# Designing a minibinder against a DUF892 family protein

The target is a DUF892 family protein from a Bacteroidales bacterium.

Target sequence: MTTITTLADLFNSEFKNLYALEKECTEIFEAVQSVIEDADIKLIAVELTKDASTQLELLQEALRSKEINPGNTTDSVAQEMIENLKEISSQKIPQEVKDEGILGSFNRLNYYRMACYENAYELAKKLEYDDLINLLYYDLEA

Starting binder: SLSPRLKFMLGKIEGMQVLYDKAKRDFKDAIDSGASDKVIDRLEKGVEGRKAALDRMKARFDVIKAEQEAEEAAAS

A model of the two together, with the target as the first chain:
Amino acid sequence: MTTITTLADLFNSEFKNLYALEKECTEIFEAVQSVIEDADIKLIAVELTKDASTQLELLQEALRSKEINPGNTTDSVAQEMIENLKEISSQKIPQEVKDEGILGSFNRLNYYRMACYENAYELAKKLEYDDLINLLYYDLEA
Amino acid sequence: SLSPRLKFMLGKIEGMQVLYDKAKRDFKDAIDSGASDKVIDRLEKGVEGRKAALDRMKARFDVIKAEQEAEEAAAS
């Protein structure tokens, strides 16, 4: 773990975190699609998967262009949210309750993702990383 | 009442609305304080990006809402 002493160090850490976040979100949003029975909530999962995988590809290319190695970066906060989602998805409980719990997890992860993007965006502005700003708007096109 | 899908979309729209409103405030504050042309230009692009995203999200919300209303009418 490198010591963060500059705004650029902090940005690199936050940017790698976005990559880890979208990678794990892509995996879980796809995995839970088969568990969901409510048609509306299933469509949310499909759209979230598509959005996350698209963003992951963009982040991967941007990391390469900035010569930032994401390594084994993880987002421990997101991992706890994802573990909660996995637990709810596997419980033997009424389907309506399960689908609603999954939707709640989507809401929490989505707001967390937005906060992570806003933090990176603010740092990119301070650092004058104009080539990355468009990537960091948290594009919510579903 | 709104479907779960529309409620989820509304939450995303509300989040982007907050970011757009902030971008507009930052842009106005920079103009009022005499910030450099480079800073003002960057902030204006941020406003434009947030607005474009918000418009796309609202348009998609309206399309889906109309589709669901048509489905409900056909079923009744």
């Amino acid at each position: 773990m490198t010591t963060i002493t500059t705004l650029a160090d902090l940005f690199n850490s936050e940017f790698k975190n976005l990559y880890a976040l979208e990678k794990e979100c892509t995996e879980i949003f796809e995995a839970v699609q088969s568990v969901i029975e409510d048609a509306d909530i299933k469509l949310i999962a499909v759209e979230l998967t598509k959005d996350a995988s698209t963003q992951l590809e963009l982040l991967q290319e941007a990391l390469r262009s900035k010569e930032i190695n994401p390594g084994n970066t993880t987002d421990s906060v997101a991992q706890e949210m994802i573990e909660n989602l996995k637990e709810i998805s596997s419980q033997k409980i009424p389907q309506e309750v399960k689908d609603e719990g999954i939707l709640g997890s989507f809401n929490r992860l989505n707001y967390y993702r937005m906060a992570c993007y806003e933090n990176a965006y603010e740092l990119a502005k301070k650092l004058e990383y104009d080539d990355l700003i468009n990537l960091l708007y948290y594009d919510l096109e579903a | 009442s709104l479907s779960p899908r529309l409620k989820f979309m509304l939450g995303k729209i509300e989040g982007m609305q907050v970011l757009y409103d902030k971008a507009k405030r930052d842009f106005k504050d920079a103009i009022d304080s005499g910030a450099s042309d480079k800073v003002i230009d960057r902030l204006e692009k941020g406003v434009e990006g947030r607005k474009a995203a918000l418009d796309r999200m609202k348009a998609r919300f309206d399309v889906i809402k109309a589709e669901q209303e048509a489905e409900e009418a056909a079923a009744s």

All structures and binding outcomes here are computed predictions, not measurements.

## 1. Arg50→Phe/Arg56→Lys/Arg60→Leu

Q: What happens when the binder's second helix takes Arg50→Phe/Arg56→Lys/Arg60→Leu?

A: The variant is predicted to bind worse, so the start remains the running best. These arginines form salt bridges with target Glu118, Asp139 and Glu47, respectively. Losing positive charge plausibly hurts, but the variant cannot be placed reliably on the target.

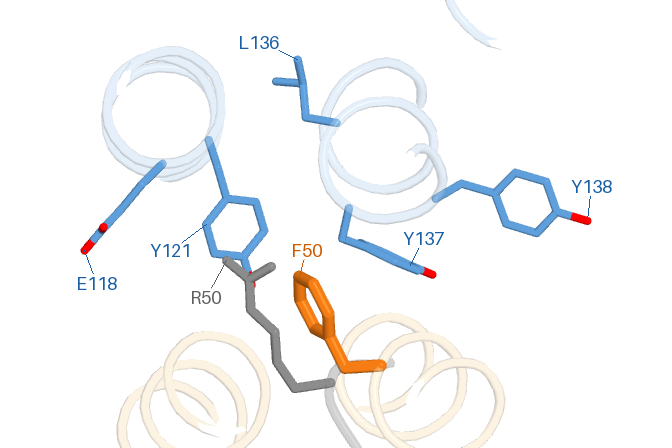
Arg50→Phe near target Glu118 and Tyr137, with the old side chain gray, the new one orange and target residues blue. Throughout, dashed lines are the polar contacts of just the one model drawn; the text goes by what most predictions agree on, which may be fewer bonds.

## 2. Leu43→Asp

Q: What does Leu43→Asp do in the same helix?

A: It is predicted to strengthen binding and is carried forward. Leucine only grazes target Lys125, whereas aspartate forms a salt bridge with it. That pairing probably outweighs binder Arg42's lost bridge to target Asp130.

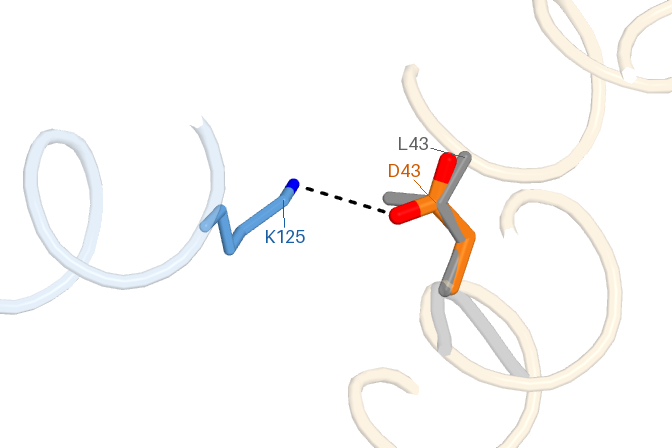
Leu43→Asp beside target Lys125.

## 3. Phe8→Met/Arg50→Glu/Ala53→Ile

Q: How does Phe8→Met/Arg50→Glu/Ala53→Ile, spanning both helices, fare?

A: Predicted binding is sharply reduced, and no trustworthy complex emerges. In the running best, Phe8 nestles against target Ile44, Leu48 and Phe106, Arg50 pairs with target Glu118, and Ala53 touches target Asp139. Losing the ring or reversing the charge could each be costly.

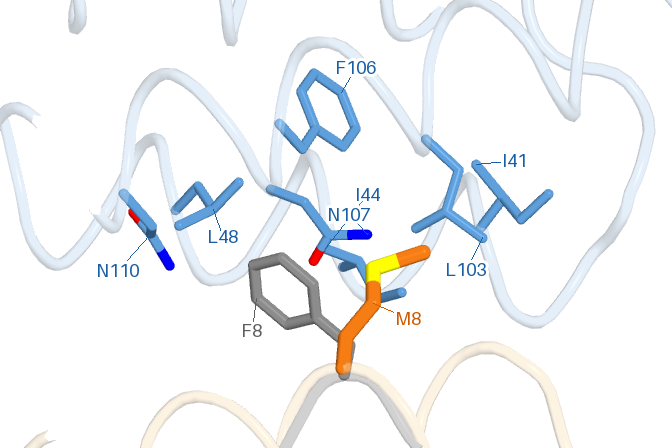
Phe8→Met near target Ile44, Leu48 and Phe106, with the variant laid onto the earlier design's pose.

## 4. Phe8→Leu

Q: What is the effect of Phe8→Leu alone, in the first helix?

A: It is predicted to bind far more weakly. Leucine still reaches target Ile44 and Asn107 but loses Leu48, Phe106 and Asn110. Being hydrophobic is apparently not enough: this patch seems to need the ring's broad surface.

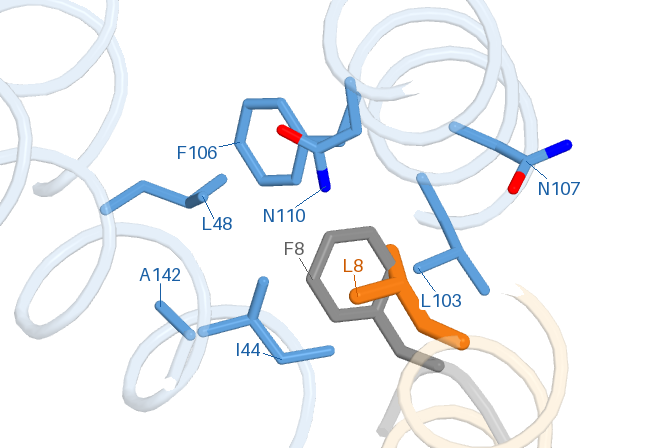
Phe8→Leu among target Ile44, Leu48, Phe106 and Asn107.

## 5. Lys45→Asn

Q: Does Lys45→Asn, in the second helix, matter?

A: Predicted binding is essentially unchanged, and the running best stands. Both side chains merely brush target Tyr137, so there is probably little to lose.

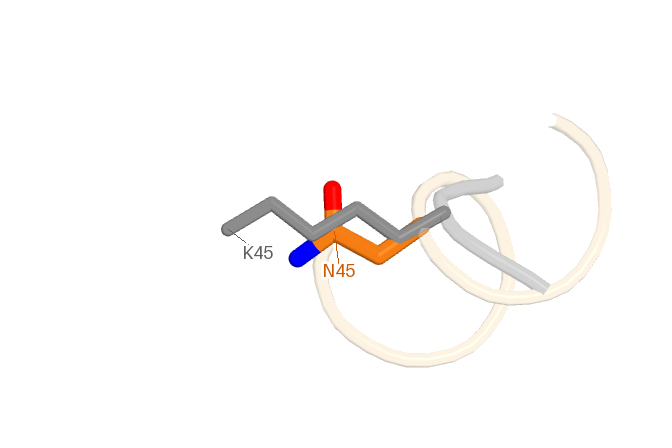
Lys45→Asn, with no target residue close enough to draw.

## 6. Arg5→Lys/Arg42→Lys/Lys45→Glu

Q: What follows from Arg5→Lys/Arg42→Lys/Lys45→Glu?

A: The combination is predicted to diminish binding greatly. Lys5 keeps the salt bridge to target Glu47 but loses Ile44. Lys42 trades target Lys125 and Ile133 for a bridge to Asp130, while Glu45 stays peripheral. Lysine preserves arginine's charge without all its packing, which may contribute.

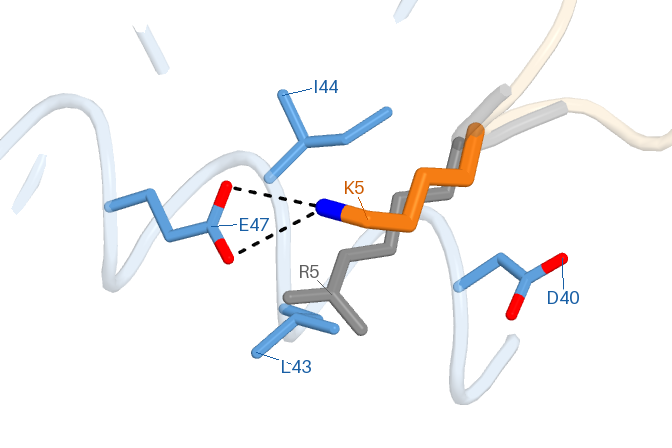
Arg5→Lys beside target Asp40, Leu43, Ile44 and Glu47.

## 7. Pro4→Lys

Q: How does Pro4→Lys, at the start of the first helix, compare?

A: It is predicted to bind more tightly and joins the running best. Proline simply rests against target Asp40. Lysine bridges to target Asp38 and Glu100, lies along Ile41 and makes a backbone hydrogen bond to Asp40. A long, positive side chain appears well matched to this acidic corner.

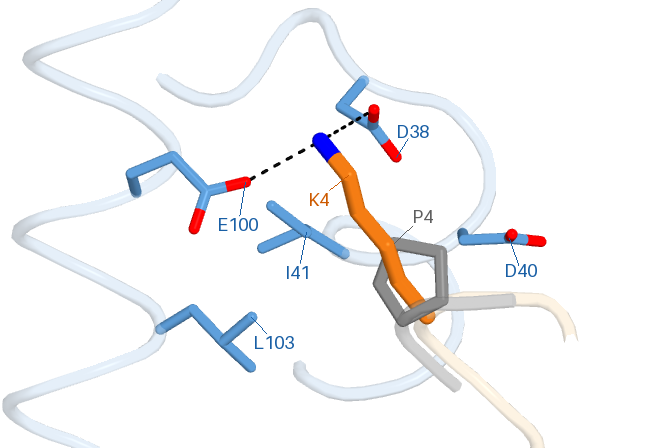
Pro4→Lys near target Asp38, Asp40, Ile41 and Glu100.

## 8. Lys12→Ile/Gly49→Ser/Arg50→His/Ala53→Glu

Q: What comes of Lys12→Ile/Gly49→Ser/Arg50→His/Ala53→Glu?

A: Predicted binding is reduced. Ile12 and His50 contact target Leu140 and Tyr121, respectively, but forfeit salt bridges to Glu141 and Glu118. Glu53 puts negative charge beside target Asp139. Together, these costs seem to exceed the value of Ser49's new hydrogen bond to target Tyr137.

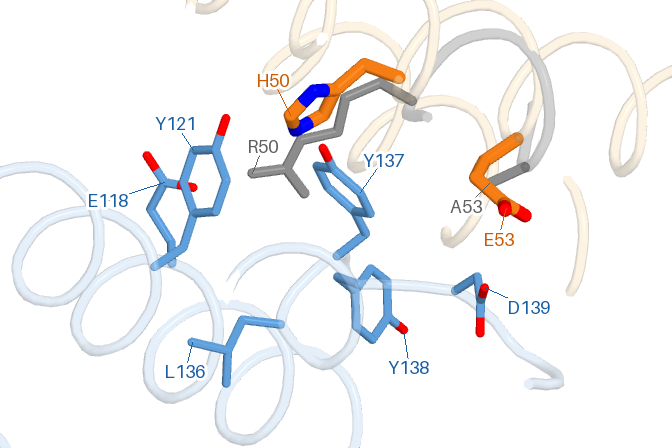
Arg50→His/Ala53→Glu near target Glu118, Tyr121, Tyr137 and Asp139.

## 9. Lys12→Arg

Q: What does Lys12→Arg do in the first helix?

A: Predicted binding stays about level, and the replacement is set aside. The salt bridge moves from target Glu141 to Asp51, close to the target's positive Arg113. This looks like an even trade.

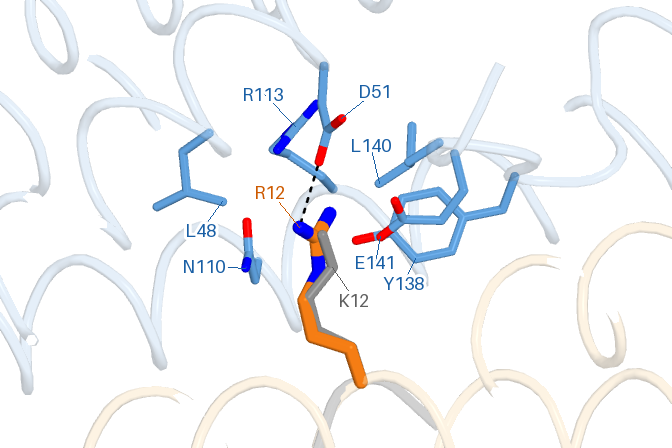
Lys12→Arg near target Asp51, Arg113 and Glu141.

## 10. Arg42→Val/Ala53→Gly/Arg56→Tyr/Arg60→Lys

Q: How does the second helix respond to Arg42→Val/Ala53→Gly/Arg56→Tyr/Arg60→Lys?

A: The variant is predicted to bind about as well, and is not kept. Val42 touches only target Lys125, Gly53 loses contact, and Tyr56 leans on target Glu141 instead of bridging to Asp139. Lys60 preserves the bridge to target Glu47. A new pairing of binder Lys12 with target Asp51 may offset the losses.

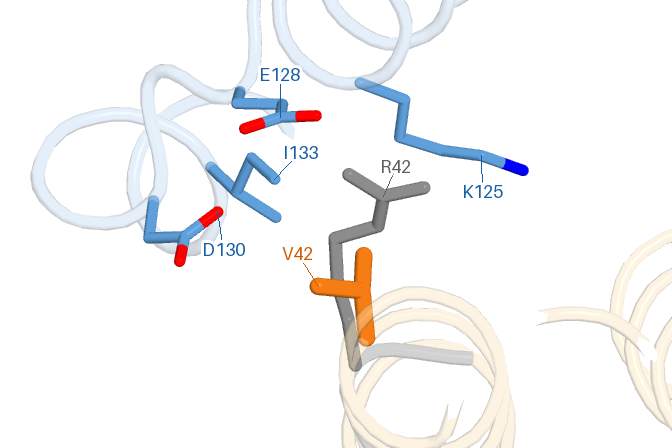
Arg42→Val near target Lys125 and Ile133.

## 11. Phe27→Tyr

Q: Does Phe27→Tyr, in the first helix, make a difference?

A: Predicted binding hardly moves, so phenylalanine stays. Neither ring makes lasting contact with the target, which probably explains why the hydroxyl adds nothing.

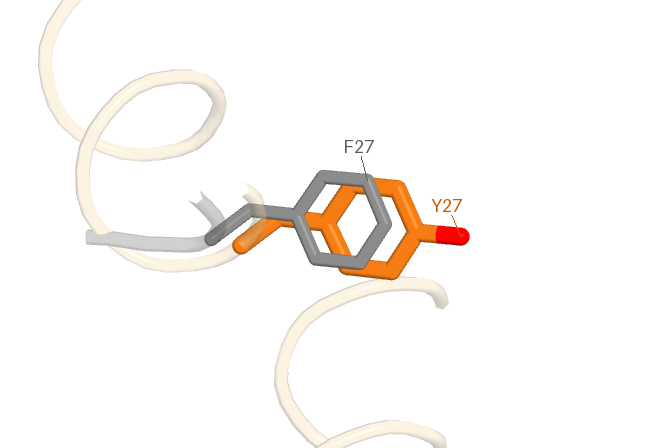
Phe27→Tyr, with no target residue close enough to draw.

## 12. Lys12→Arg/Met57→Ala/Gln68→Glu

Q: What results from Lys12→Arg/Met57→Ala/Gln68→Glu?

A: The variant is predicted to bind better and becomes the running best. Arg12 again pairs with target Asp51 and now also meets Leu140, as does binder Met16. Ala57 largely withdraws from target Glu141, and Glu68 sits near the similarly charged target Asp40. Shrinking residue 57 may let neighbors settle, but the contacts offer no clear explanation, and Lys12→Arg alone is neutral.

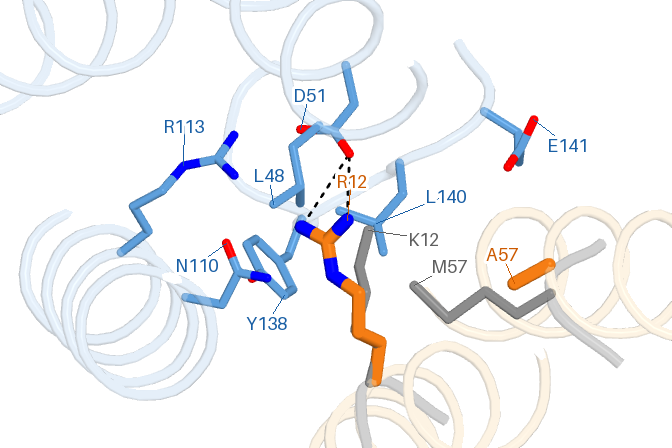
Lys12→Arg/Met57→Ala near target Asp51, Leu140 and Glu141.

## 13. Glu71→Ala

Q: What about Glu71→Ala, late in the second helix?

A: Predicted binding is effectively unchanged, and the running best holds. Neither residue engages the target consistently, so this charge appears dispensable.

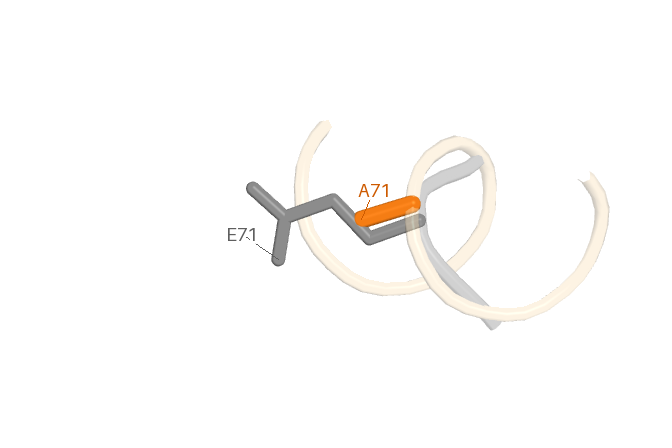
Glu71→Ala, with no target residue close enough to draw.

## 14. Arg5→Lys/Phe8→Tyr/Arg60→Gln/Ile64→Val

Q: How does Arg5→Lys/Phe8→Tyr/Arg60→Gln/Ile64→Val perform?

A: It is predicted to bind much worse. Tyr8 hydrogen-bonds to target Asn110 but leaves Leu48, Leu103 and Phe106, perhaps because its hydroxyl suits that greasy patch poorly. Lys5 and Gln60 both lose salt bridges to target Glu47, and binder Arg12 loses target Asp51. Residue 64 stays off the interface. No single replacement can be blamed.

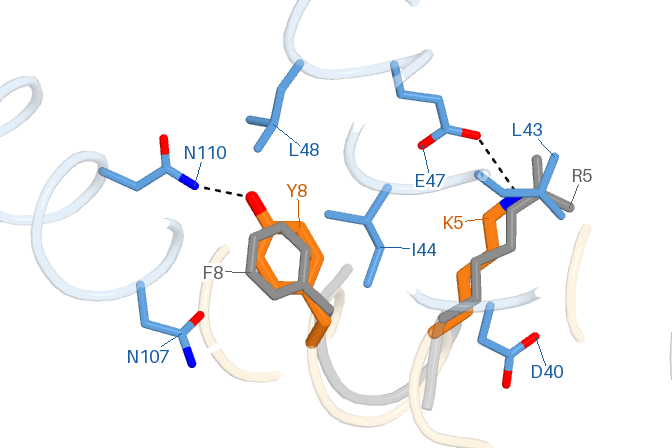
Arg5→Lys/Phe8→Tyr near target Ile44, Glu47, Leu48 and Asn110.

## 15. Val39→Glu/Glu44→Lys/Arg50→Lys/Glu71→Ala

Q: What is the effect of Val39→Glu/Glu44→Lys/Arg50→Lys/Glu71→Ala in the second helix?

A: The set is predicted to boost binding, and all its replacements are retained. Lys50 still bridges to target Glu118 and lies against Tyr121 and Tyr137, though without the hydrogen bond to Tyr137's backbone. The other replaced residues make no persistent target contact. Binder Arg42 regains its bridge to target Asp130, but the source of the gain is uncertain.

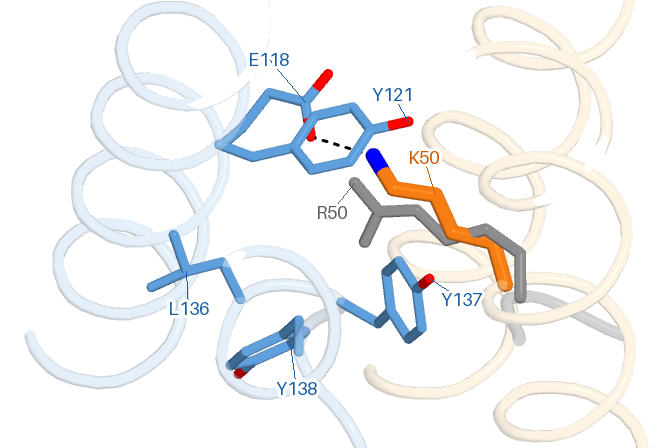
Arg50→Lys beside target Glu118, Tyr121 and Tyr137.

## 16. Arg5→Tyr

Q: What happens with Arg5→Tyr, in the first helix?

A: It is predicted to weaken binding. Tyrosine covers the same target residues, Asp40, Leu43, Ile44 and Glu47, but cannot form the Glu47 salt bridge. Alongside the lysine variants, this suggests the position needs both charge and packing.

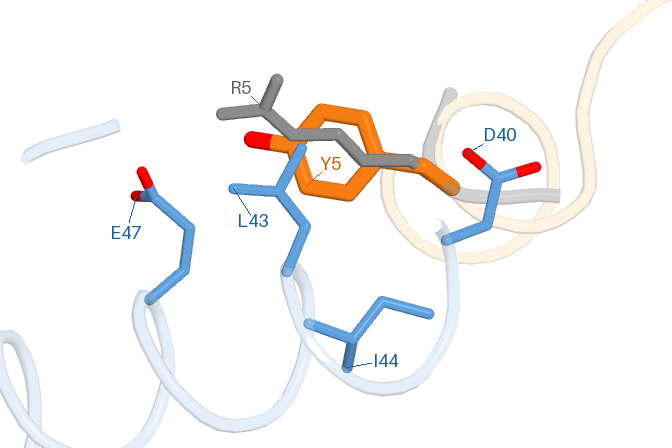
Arg5→Tyr beside target Asp40, Leu43, Ile44 and Glu47.

## 17. Arg42→Tyr

Q: What happens with Arg42→Tyr, in the second helix?

A: Predicted binding is about the same, so arginine stays. Tyrosine keeps contact with target Lys125, Glu128 and Ile133, and replaces the Asp130 salt bridge with a hydrogen bond. Positive charge seems optional here.

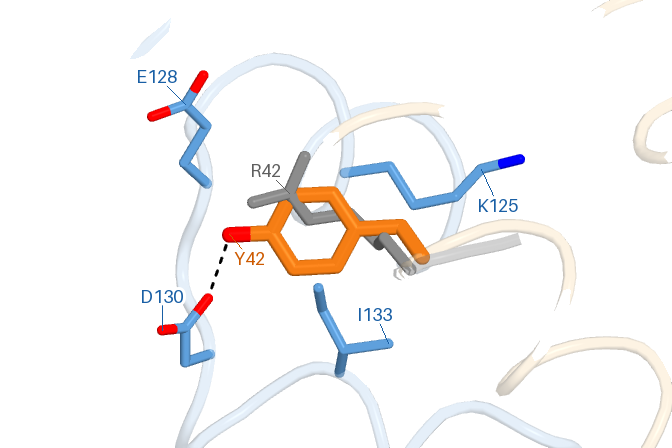
Arg42→Tyr among target Lys125, Glu128, Asp130 and Ile133.

## 18. Lys22→Arg/Arg42→Asn/Lys45→Leu

Q: How does Lys22→Arg/Arg42→Asn/Lys45→Leu compare with the running best?

A: It is predicted to bind more weakly. Arg22 keeps the bridge to target Glu118 but loses Glu122, Asn42 reaches only target Ile133, and Leu45 no longer brushes target Tyr137. The losses may add up, although an earlier variant tolerates a short valine at 42.

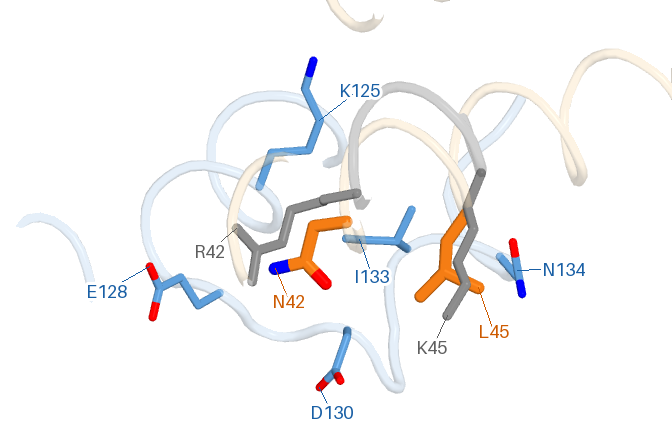
Arg42→Asn/Lys45→Leu near target Lys125, Asp130 and Ile133.

## What the target wants

The best design overall is variant 15, which also carries the replacements from variants 2, 7 and 12. It is predicted to bind far better than the start, with a confidently modelled interface.

Final binder: SLSKRLKFMLGRIEGMQVLYDKAKRDFKDAIDSGASDKEIDRDKKGVEGKKAALDRAKARFDVIKAEEEAAEAAAS

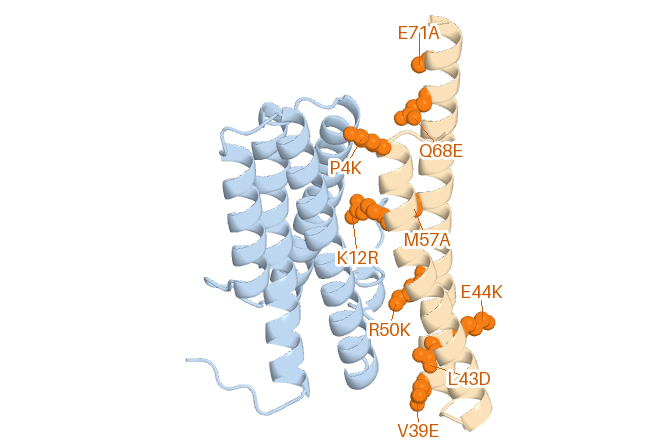
The final complex, with the target pale blue, the binder pale orange and side chains that differ from the start as orange spheres.

The predictions favor a hydrophobic anchor with complementary charges around it. Binder Phe8 fills the patch formed by target Ile44, Leu48, Leu103 and Phe106. Beside it, binder Lys4 pairs with target Asp38 and Glu100, and binder Arg5 combines packing with a bridge to target Glu47. Binder Met16 and Leu19 add contact around target Tyr138.

Further along, the predictions favor lysine or arginine at binder positions 12 and 50, facing target acids such as Asp51 and Glu118, with binder Lys22 reaching target Glu118 and Glu122. Target Lys125 calls for the opposite charge, supplied by binder Asp43. Position 42 accepts arginine or tyrosine, while 27 and 71 tolerate the replacements tried.

The models argue against replacing Phe8 or Arg5. Removing the positive charge at 50 or placing an acid at 53 also looks unwise, although that evidence comes only from combined replacements.